The target is the phage head-tail adaptor from Streptomyces, possibly just one domain of it.

Target sequence: MLLLPTDDVTILTRPEATRDRQNNRVVDWSDAERTTYRARVQFLSSTETEQQGDQVITDLEVFLPPEAVVTAVDQAEVDGVTYRVHGKPQVQRGAGPIAQLDHMRIVLREVTG

Starting binder sequence: SNEEYKKEAEEIIKKASPEQQRLLQAILRKARKRGISQAIEIKKILLENFKEIKEPWEFGVMVDDLKGLKGLSPEAKKLIEEAAKEYVKAQANQ

This is the structural model for those sequences.
Amino acid sequence: MLLLPTDDVTILTRPEATRDRQNNRVVDWSDAERTTYRARVQFLSSTETEQQGDQVITDLEVFLPPEAVVTAVDQAEVDGVTYRVHGKPQVQRGAGPIAQLDHMRIVLREVTG
Amino acid sequence: SNEEYKKEAEEIIKKASPEQQRLLQAILRKARKRGISQAIEIKKILLENFKEIKEPWEFGVMVDDLKGLKGLSPEAKKLIEEAAKEYVKAQANQ
């Protein structure tokens, strides 16, 4: 039994904001640096998805190498779908003092229009 | 089928390093000695994950995910965790 399937996850590093003609700060995600990782991916159940009002949002749980570069303000692409990083990426300690088992956990939430 | 499973298991063992092969067989012998009735399930999980896991951090994910896995006794889960830890230690010594 394979415990978690693999997939490619592309992290879009948030680019620096620029100014439009009205002097508004804008972020152009087409300028984002893209880094692709082999990852382990799982859909989160609705019980693990935060509810706000009468809205239910379904997320992805993604595991990455512990040295992956990703922040709470970045976006990600999985199978052609764009997500935002939801919450703070966290390095999880594996089996106690065995650092080689450490891994990063992120939660991805679909970008809503 | 049982015959397809045996053929897949043999191919994975052939691709495993000699140290990986010794570790896998030692863990399965421990399961039999301890009277763990799920030795076939343990063997299948180890073989499938050794085949698919390329980096040690992925064994860390596997160990954490065992907490939610249904159908395995606590003793079987503990033995799988021991196998993952021994595998990582063996790789670090090479």

All structures and binding effects here are computed, and only experiments could confirm them.

Q: Does the binder replacement E58W sacrifice predicted binding strength?

A: Yes, predicted strength drops. E58, on the binder's fourth helix, forms salt bridges with target R38 and R40. With tryptophan there is no reliable bound pose, plausibly because a bulky, neutral ring cannot balance those positive charges.

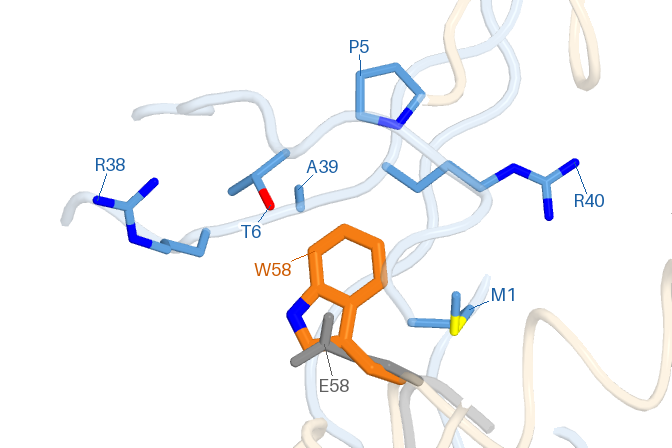
E58W near target R38 and R40, with the old side chain gray, the new one orange and target residues blue. Only one of the repeated predictions is pictured each time, with dashes for its possible hydrogen bonds; some don't hold up in repeat predictions, and the text doesn't count them.

Q: Is V61T likely to strengthen binding?

A: No, it probably weakens it. Binder V61, also on helix 4, rests against target F63 and H103. Threonine is similar in size but trades a methyl for a hydroxyl, and the pose becomes uncertain. This aromatic patch seems to prefer a nonpolar partner.

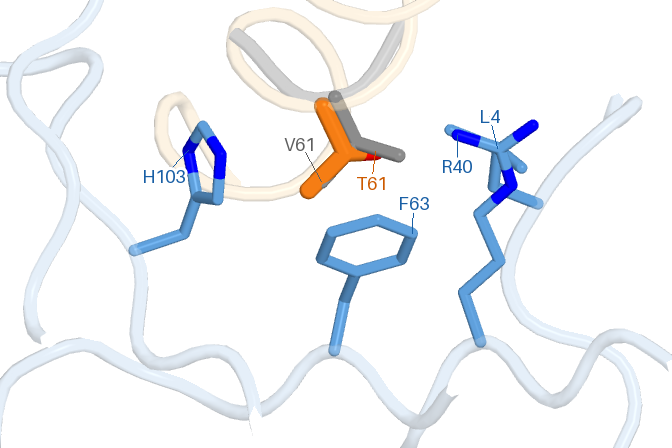
V61T with target F63 and H103.

Q: Were the binder to carry G60F, how would it fare against the starting design?

A: Likely worse. Binder G60 only grazes target L101 and H103, and phenylalanine leaves no dependable pose. There may be no room for a ring on this part of helix 4.

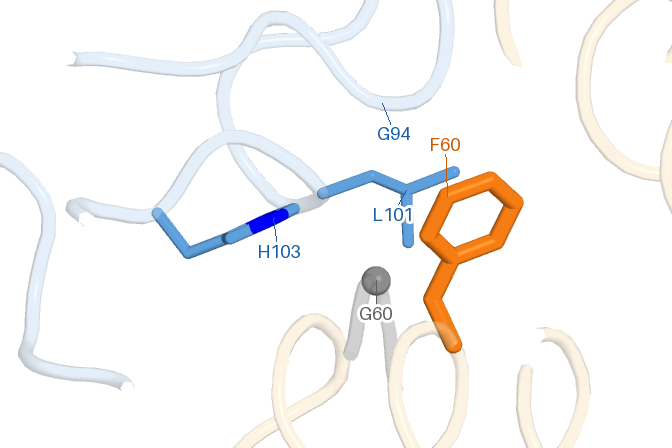
G60F with target G94, L101 and H103.

Q: Does E52D cost any predicted strength?

A: No, it is roughly preserved. On the binder's helix 3, both residues hydrogen-bond through their backbone to target R38 and R40. The shorter aspartate adds a salt bridge to R40 but gives up packing on target L2, while binder M62 loses target L3. These changes may cancel, and E52 stays.

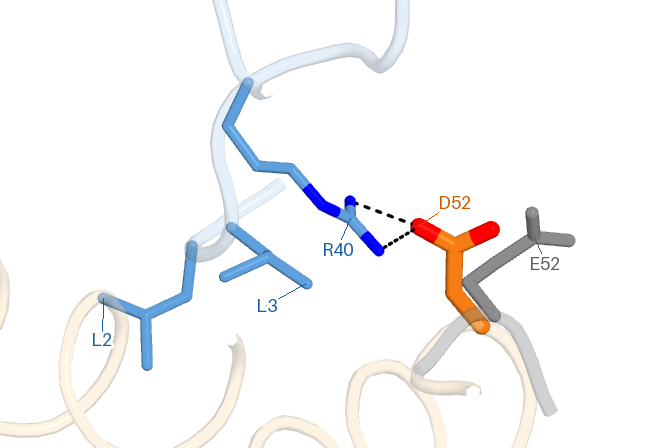
E52D with target L2, L3 and R40.

Q: Is E58Q/L69S likely to improve binding?

A: No, binding is predicted to weaken, and no clear pose emerges. Glutamine removes the charge that pairs with target R38 and R40. Serine removes a loop leucine that covers target M1 and L3. Either loss could be responsible.

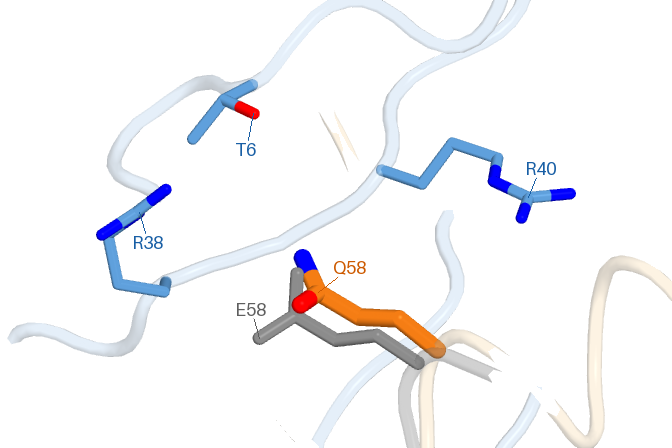
E58Q with target T6, R38 and R40.

Q: How would a binder carrying W57I fare?

A: Likely far worse. Binder W57, early in helix 4, lies against target R40, F63, L64, P65, P66 and H103, and shares a backbone hydrogen bond with Q100. Isoleucine yields no trustworthy pose. It is hydrophobic too, but presumably cannot fill the space of the broad indole ring.

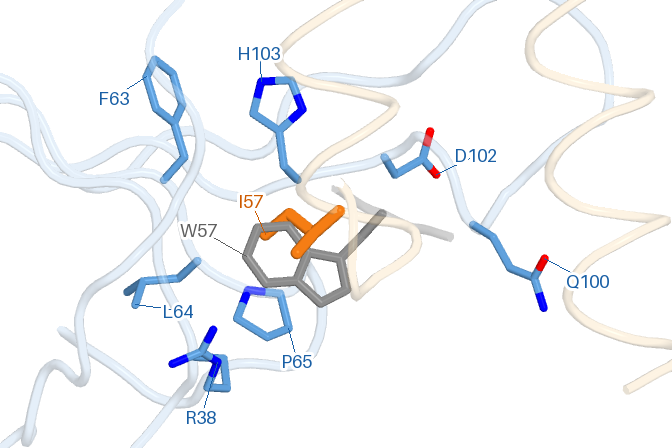
W57I with target F63, L64, P65, Q100 and H103.

Q: Does E81A give up predicted binding strength?

A: No, the prediction is about the same. Neither side chain makes lasting contact with the target from this spot on the binder's helix 5. With nothing gained, E81 stays.

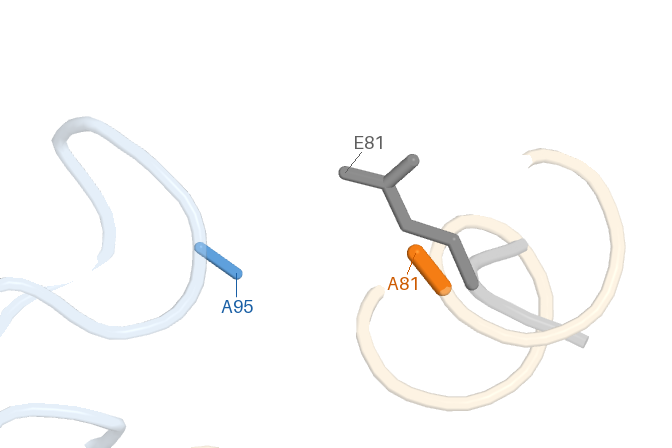
E81A with target A95.

Q: Is P56I likely to tighten binding?

A: No, it probably loosens it. Binder P56 sits at the start of helix 4 against target Q100, and with isoleucine the binder has no convincing placement. A side chain that branches close to the backbone may fit poorly here, though the contacts do not settle the cause.

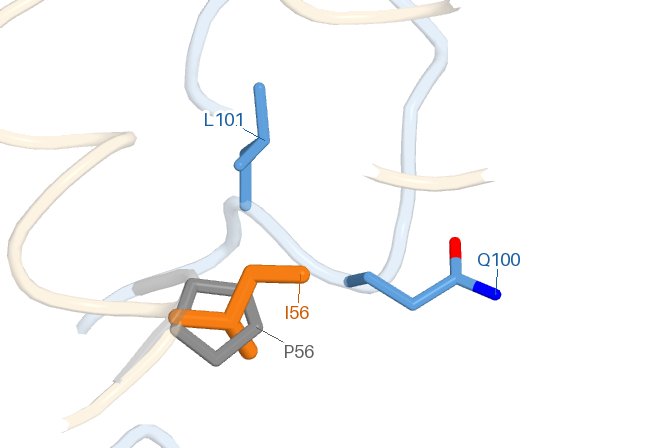
P56I with target Q100 and L101.

Q: With N49A/V61I, how would the binder compare with the best design so far?

A: Likely on par. Isoleucine keeps valine's contacts with target F63 and H103 and also reaches R40, consistent with a preference for nonpolar side chains here. On helix 3, both asparagine and alanine only brush the target's N-terminus. Packing around target L2 and L3 grows, and binder K54 no longer crowds the like charge of target R38, yet there is no net benefit. The starting design remains the best so far.

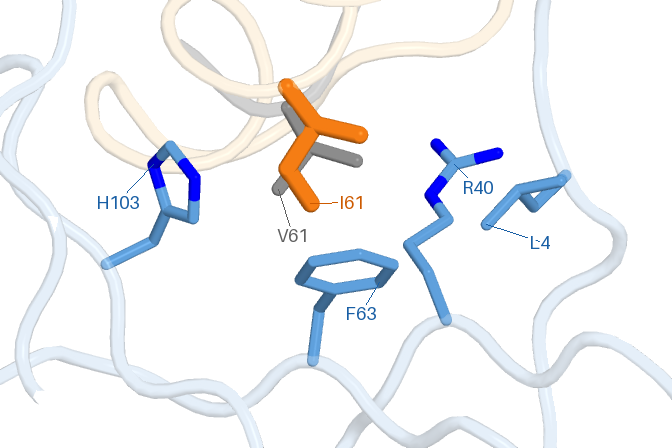
V61I with target R40, F63 and H103.

Q: Does M62L/D65K sacrifice predicted strength?

A: No, predicted strength improves. Both sit on the binder's helix 4. Leucine packs against target L3, as methionine did. D65 hardly touches the target, whereas K65 forms a salt bridge with target E61, hydrogen-bonds to Q42 and lies against F63.

Binder F59 and V88 also pick up target L101 and I98, respectively, though binder W57 loses its backbone bond to Q100. The lysine is an appealing explanation, but it is not tested alone. Both replacements are carried forward.

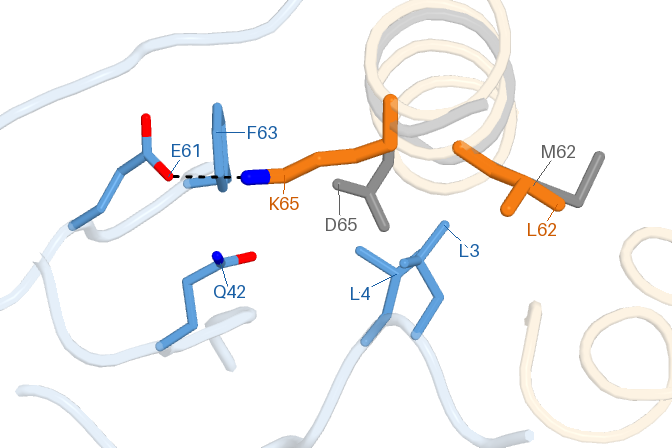
M62L/D65K with target L3, Q42, E61 and F63.

Q: Is K43M likely to strengthen binding?

A: Yes, the predicted gain is large, and this becomes the best design so far. Neither residue at this helix 3 position holds a contact with the target. Binder L62 gains target L2 and binder P56 eases off target Q100, but that hardly explains the size of the effect. Methionine might help indirectly by steadying the binder's fold.

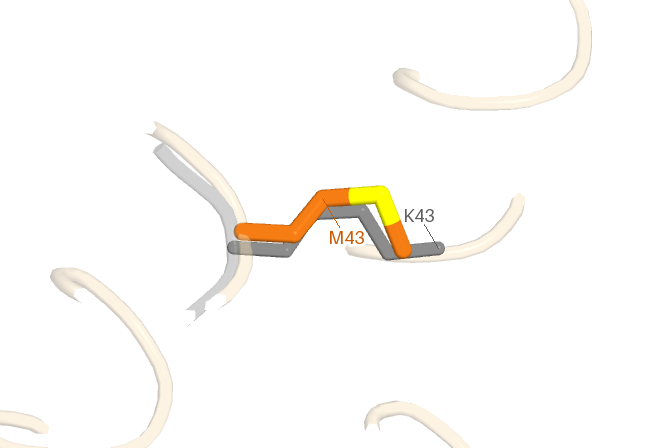
K43M, with no target residue close enough to be drawn.

Q: Were the binder to carry P56R, how would it fare?

A: Likely level with the best design so far. Binder P56 now only skims target Q100 and L101, and arginine does the same, while binder L62 regains target L3. Proline is evidently not essential in this design, but it stays.

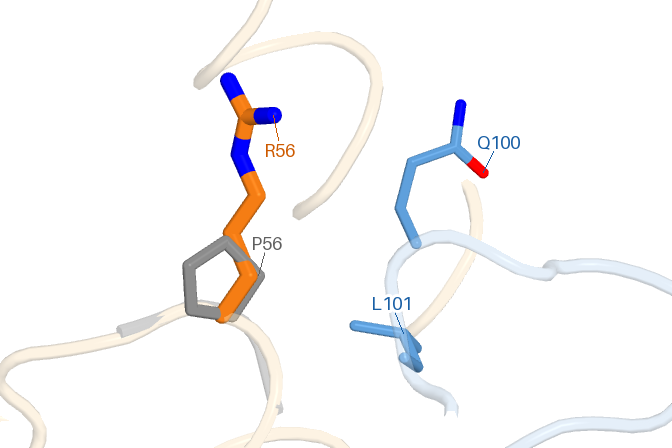
P56R with target Q100 and L101.

Q: Does V63K/D64H/K65A/A83V cost predicted binding strength?

A: Yes, a great deal, and the modelled pose shifts. On helix 4, H64 leans on target F63 in place of aspartate's hydrogen bond to H103. A65 touches target L3 but loses lysine's links to E61, Q42, F63 and L2. Binder position 63 remains marginal, and 83 has no steady contact. Losing the polar anchors is a plausible cause, although no single replacement can be blamed.

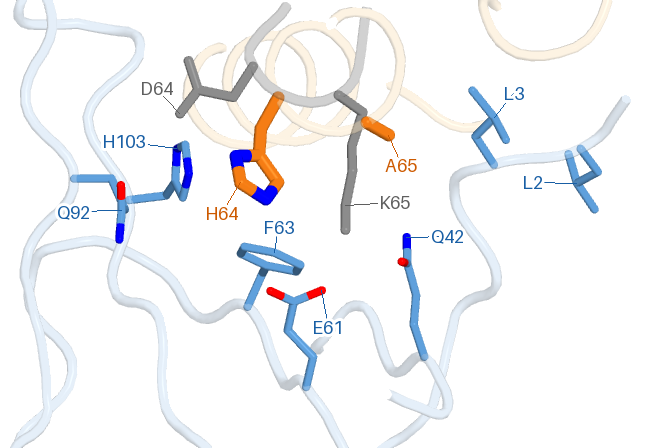
D64H/K65A with target Q42, E61, F63 and H103.

Q: Is N49G/V88W likely to improve binding?

A: No, it probably weakens it sharply. In the best design so far, binder N49 packs on target L3 and hydrogen-bonds to its backbone, while glycine scarcely reaches it. On helix 5, W88 keeps valine's contacts with target I98 and L101 but loses Q100, and neighboring binder Y87 loses L101. Both a more flexible helix 3 and an oversized ring could contribute.

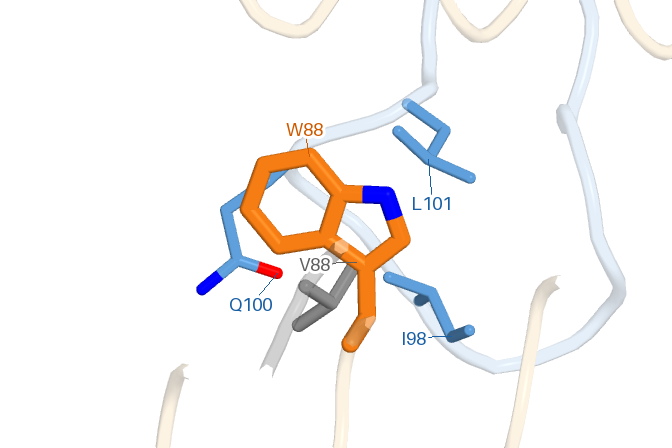
V88W with target I98, Q100 and L101.

Q: How would I45V/I53Y fare against the best design so far?

A: Likely worse. Binder I45, on helix 3, packs against target L2, but the shorter valine merely brushes M1. Binder L62 loses L2 as well. In the following loop, tyrosine makes only glancing contact, like the isoleucine it replaces. Exposing target L2 may be the cost.

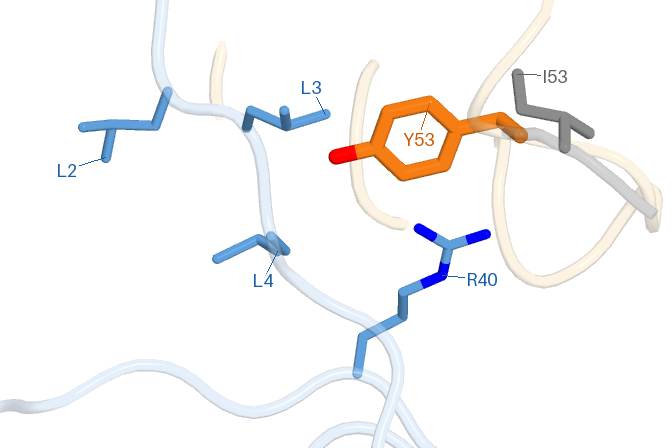
I53Y with target L2, L3, L4 and R40.

Q: Does N49R/F59L sacrifice predicted strength?

A: Yes, by a wide margin. Binder R49 still touches target L3 but lacks asparagine's hydrogen bond to its backbone. On helix 4, leucine keeps phenylalanine's contact with target L101. The missing bond may matter, though alanine at 49 was tolerated in an earlier design that lacked it, and the smaller side chain at 59 could share the blame.

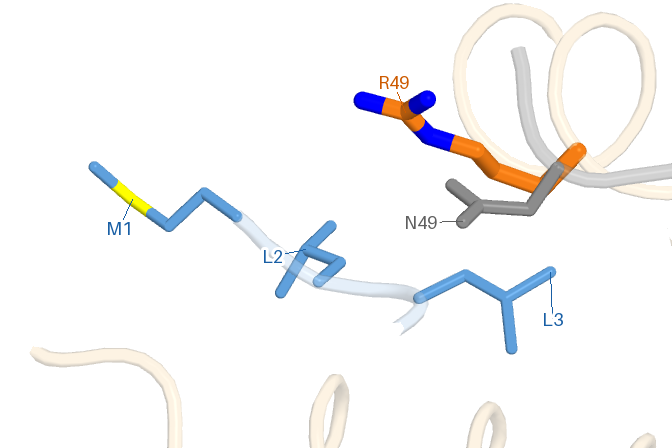
N49R with target M1, L2 and L3.

Q: Is E58L likely to strengthen binding?

A: No, it probably weakens it. Leucine loses the salt bridges to target R38 and R40, and binder W57 also slips off R40. New contacts with target M1 and L4 do not compensate. As with tryptophan and glutamine, the missing negative charge is the likely problem.

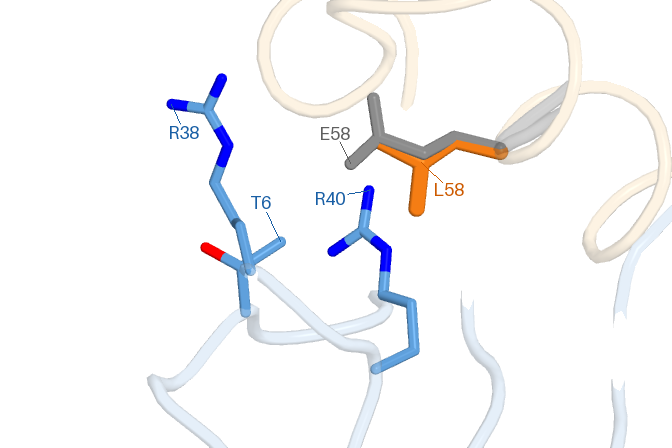
E58L with target T6, R38 and R40.

Q: Were the binder to carry Q20E/K54E/V63T/K67L, how would it fare?

A: Likely better, and all four replacements are kept. In the loop before helix 4, K54 rests against target R38, a like charge. E54 keeps that packing and adds a salt bridge. Binder position 20 has no steady contact, while 63 and 67 barely reach target A95 before or after. Binder N49, E52 and L62 also gain contacts along the target's N-terminus. The charge reversal is the most natural explanation, but it is not isolated.

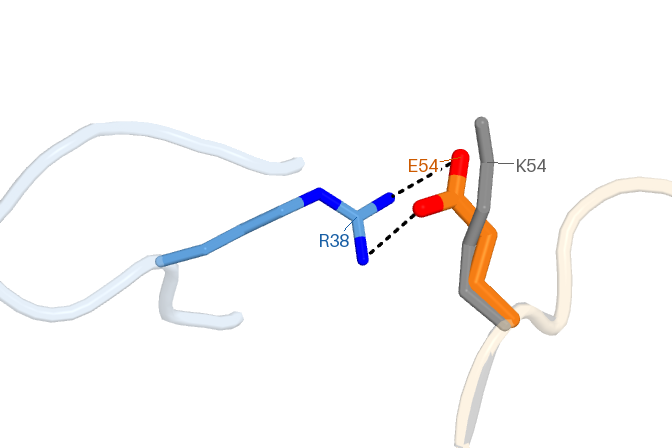
K54E with target R38.

The best design overall carries Q20E/K43M/K54E/M62L/V63T/D65K/K67L. It has a confidently modelled interface and is predicted to bind far better than the start.

Final binder sequence: SNEEYKKEAEEIIKKASPEEQRLLQAILRKARKRGISQAIEIMKILLENFKEIEEPWEFGVLTDKLLGLKGLSPEAKKLIEEAAKEYVKAQANQ

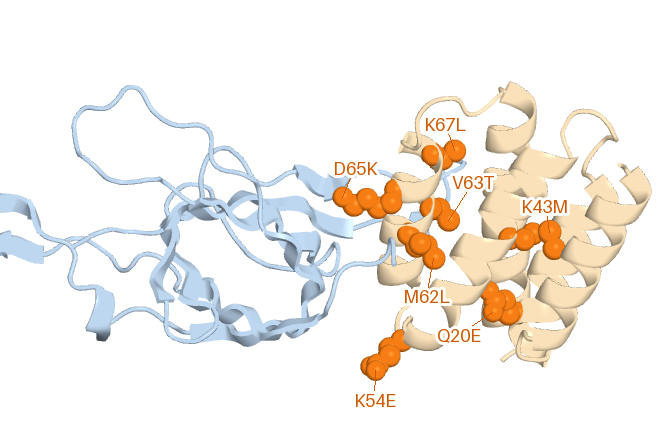
The final complex, with the target pale blue, the binder pale orange and side chains that differ from the start as orange spheres.

The predictions favor a binder centered on helix 4, with a broad aromatic at W57 against target R40, F63 to P66 and H103, and a modest nonpolar side chain at 61 beside it. They favor complementary charges around this core: binder E58, and probably E54, facing the target's R38 and R40, and K65 facing its E61. Binder D64 supplies a hydrogen bond to target H103.

At the edges, the favored design covers target L2 and L3 with binder I45, L62 and L66, while N49 hydrogen-bonds to that stretch of backbone. Binder F59, Y87 and V88 cover the target's patch at I98 to L101. Methionine at binder position 43 is strongly favored despite lying outside the interface.

The predictions argue against neutralizing binder E58, shrinking W57, making 61 polar, or placing a bulky ring at 60 or isoleucine at 56. Less certainly, since these changes came in combinations, they discourage disturbing D64 and K65, shortening I45, enlarging V88, or putting glycine or arginine at 49.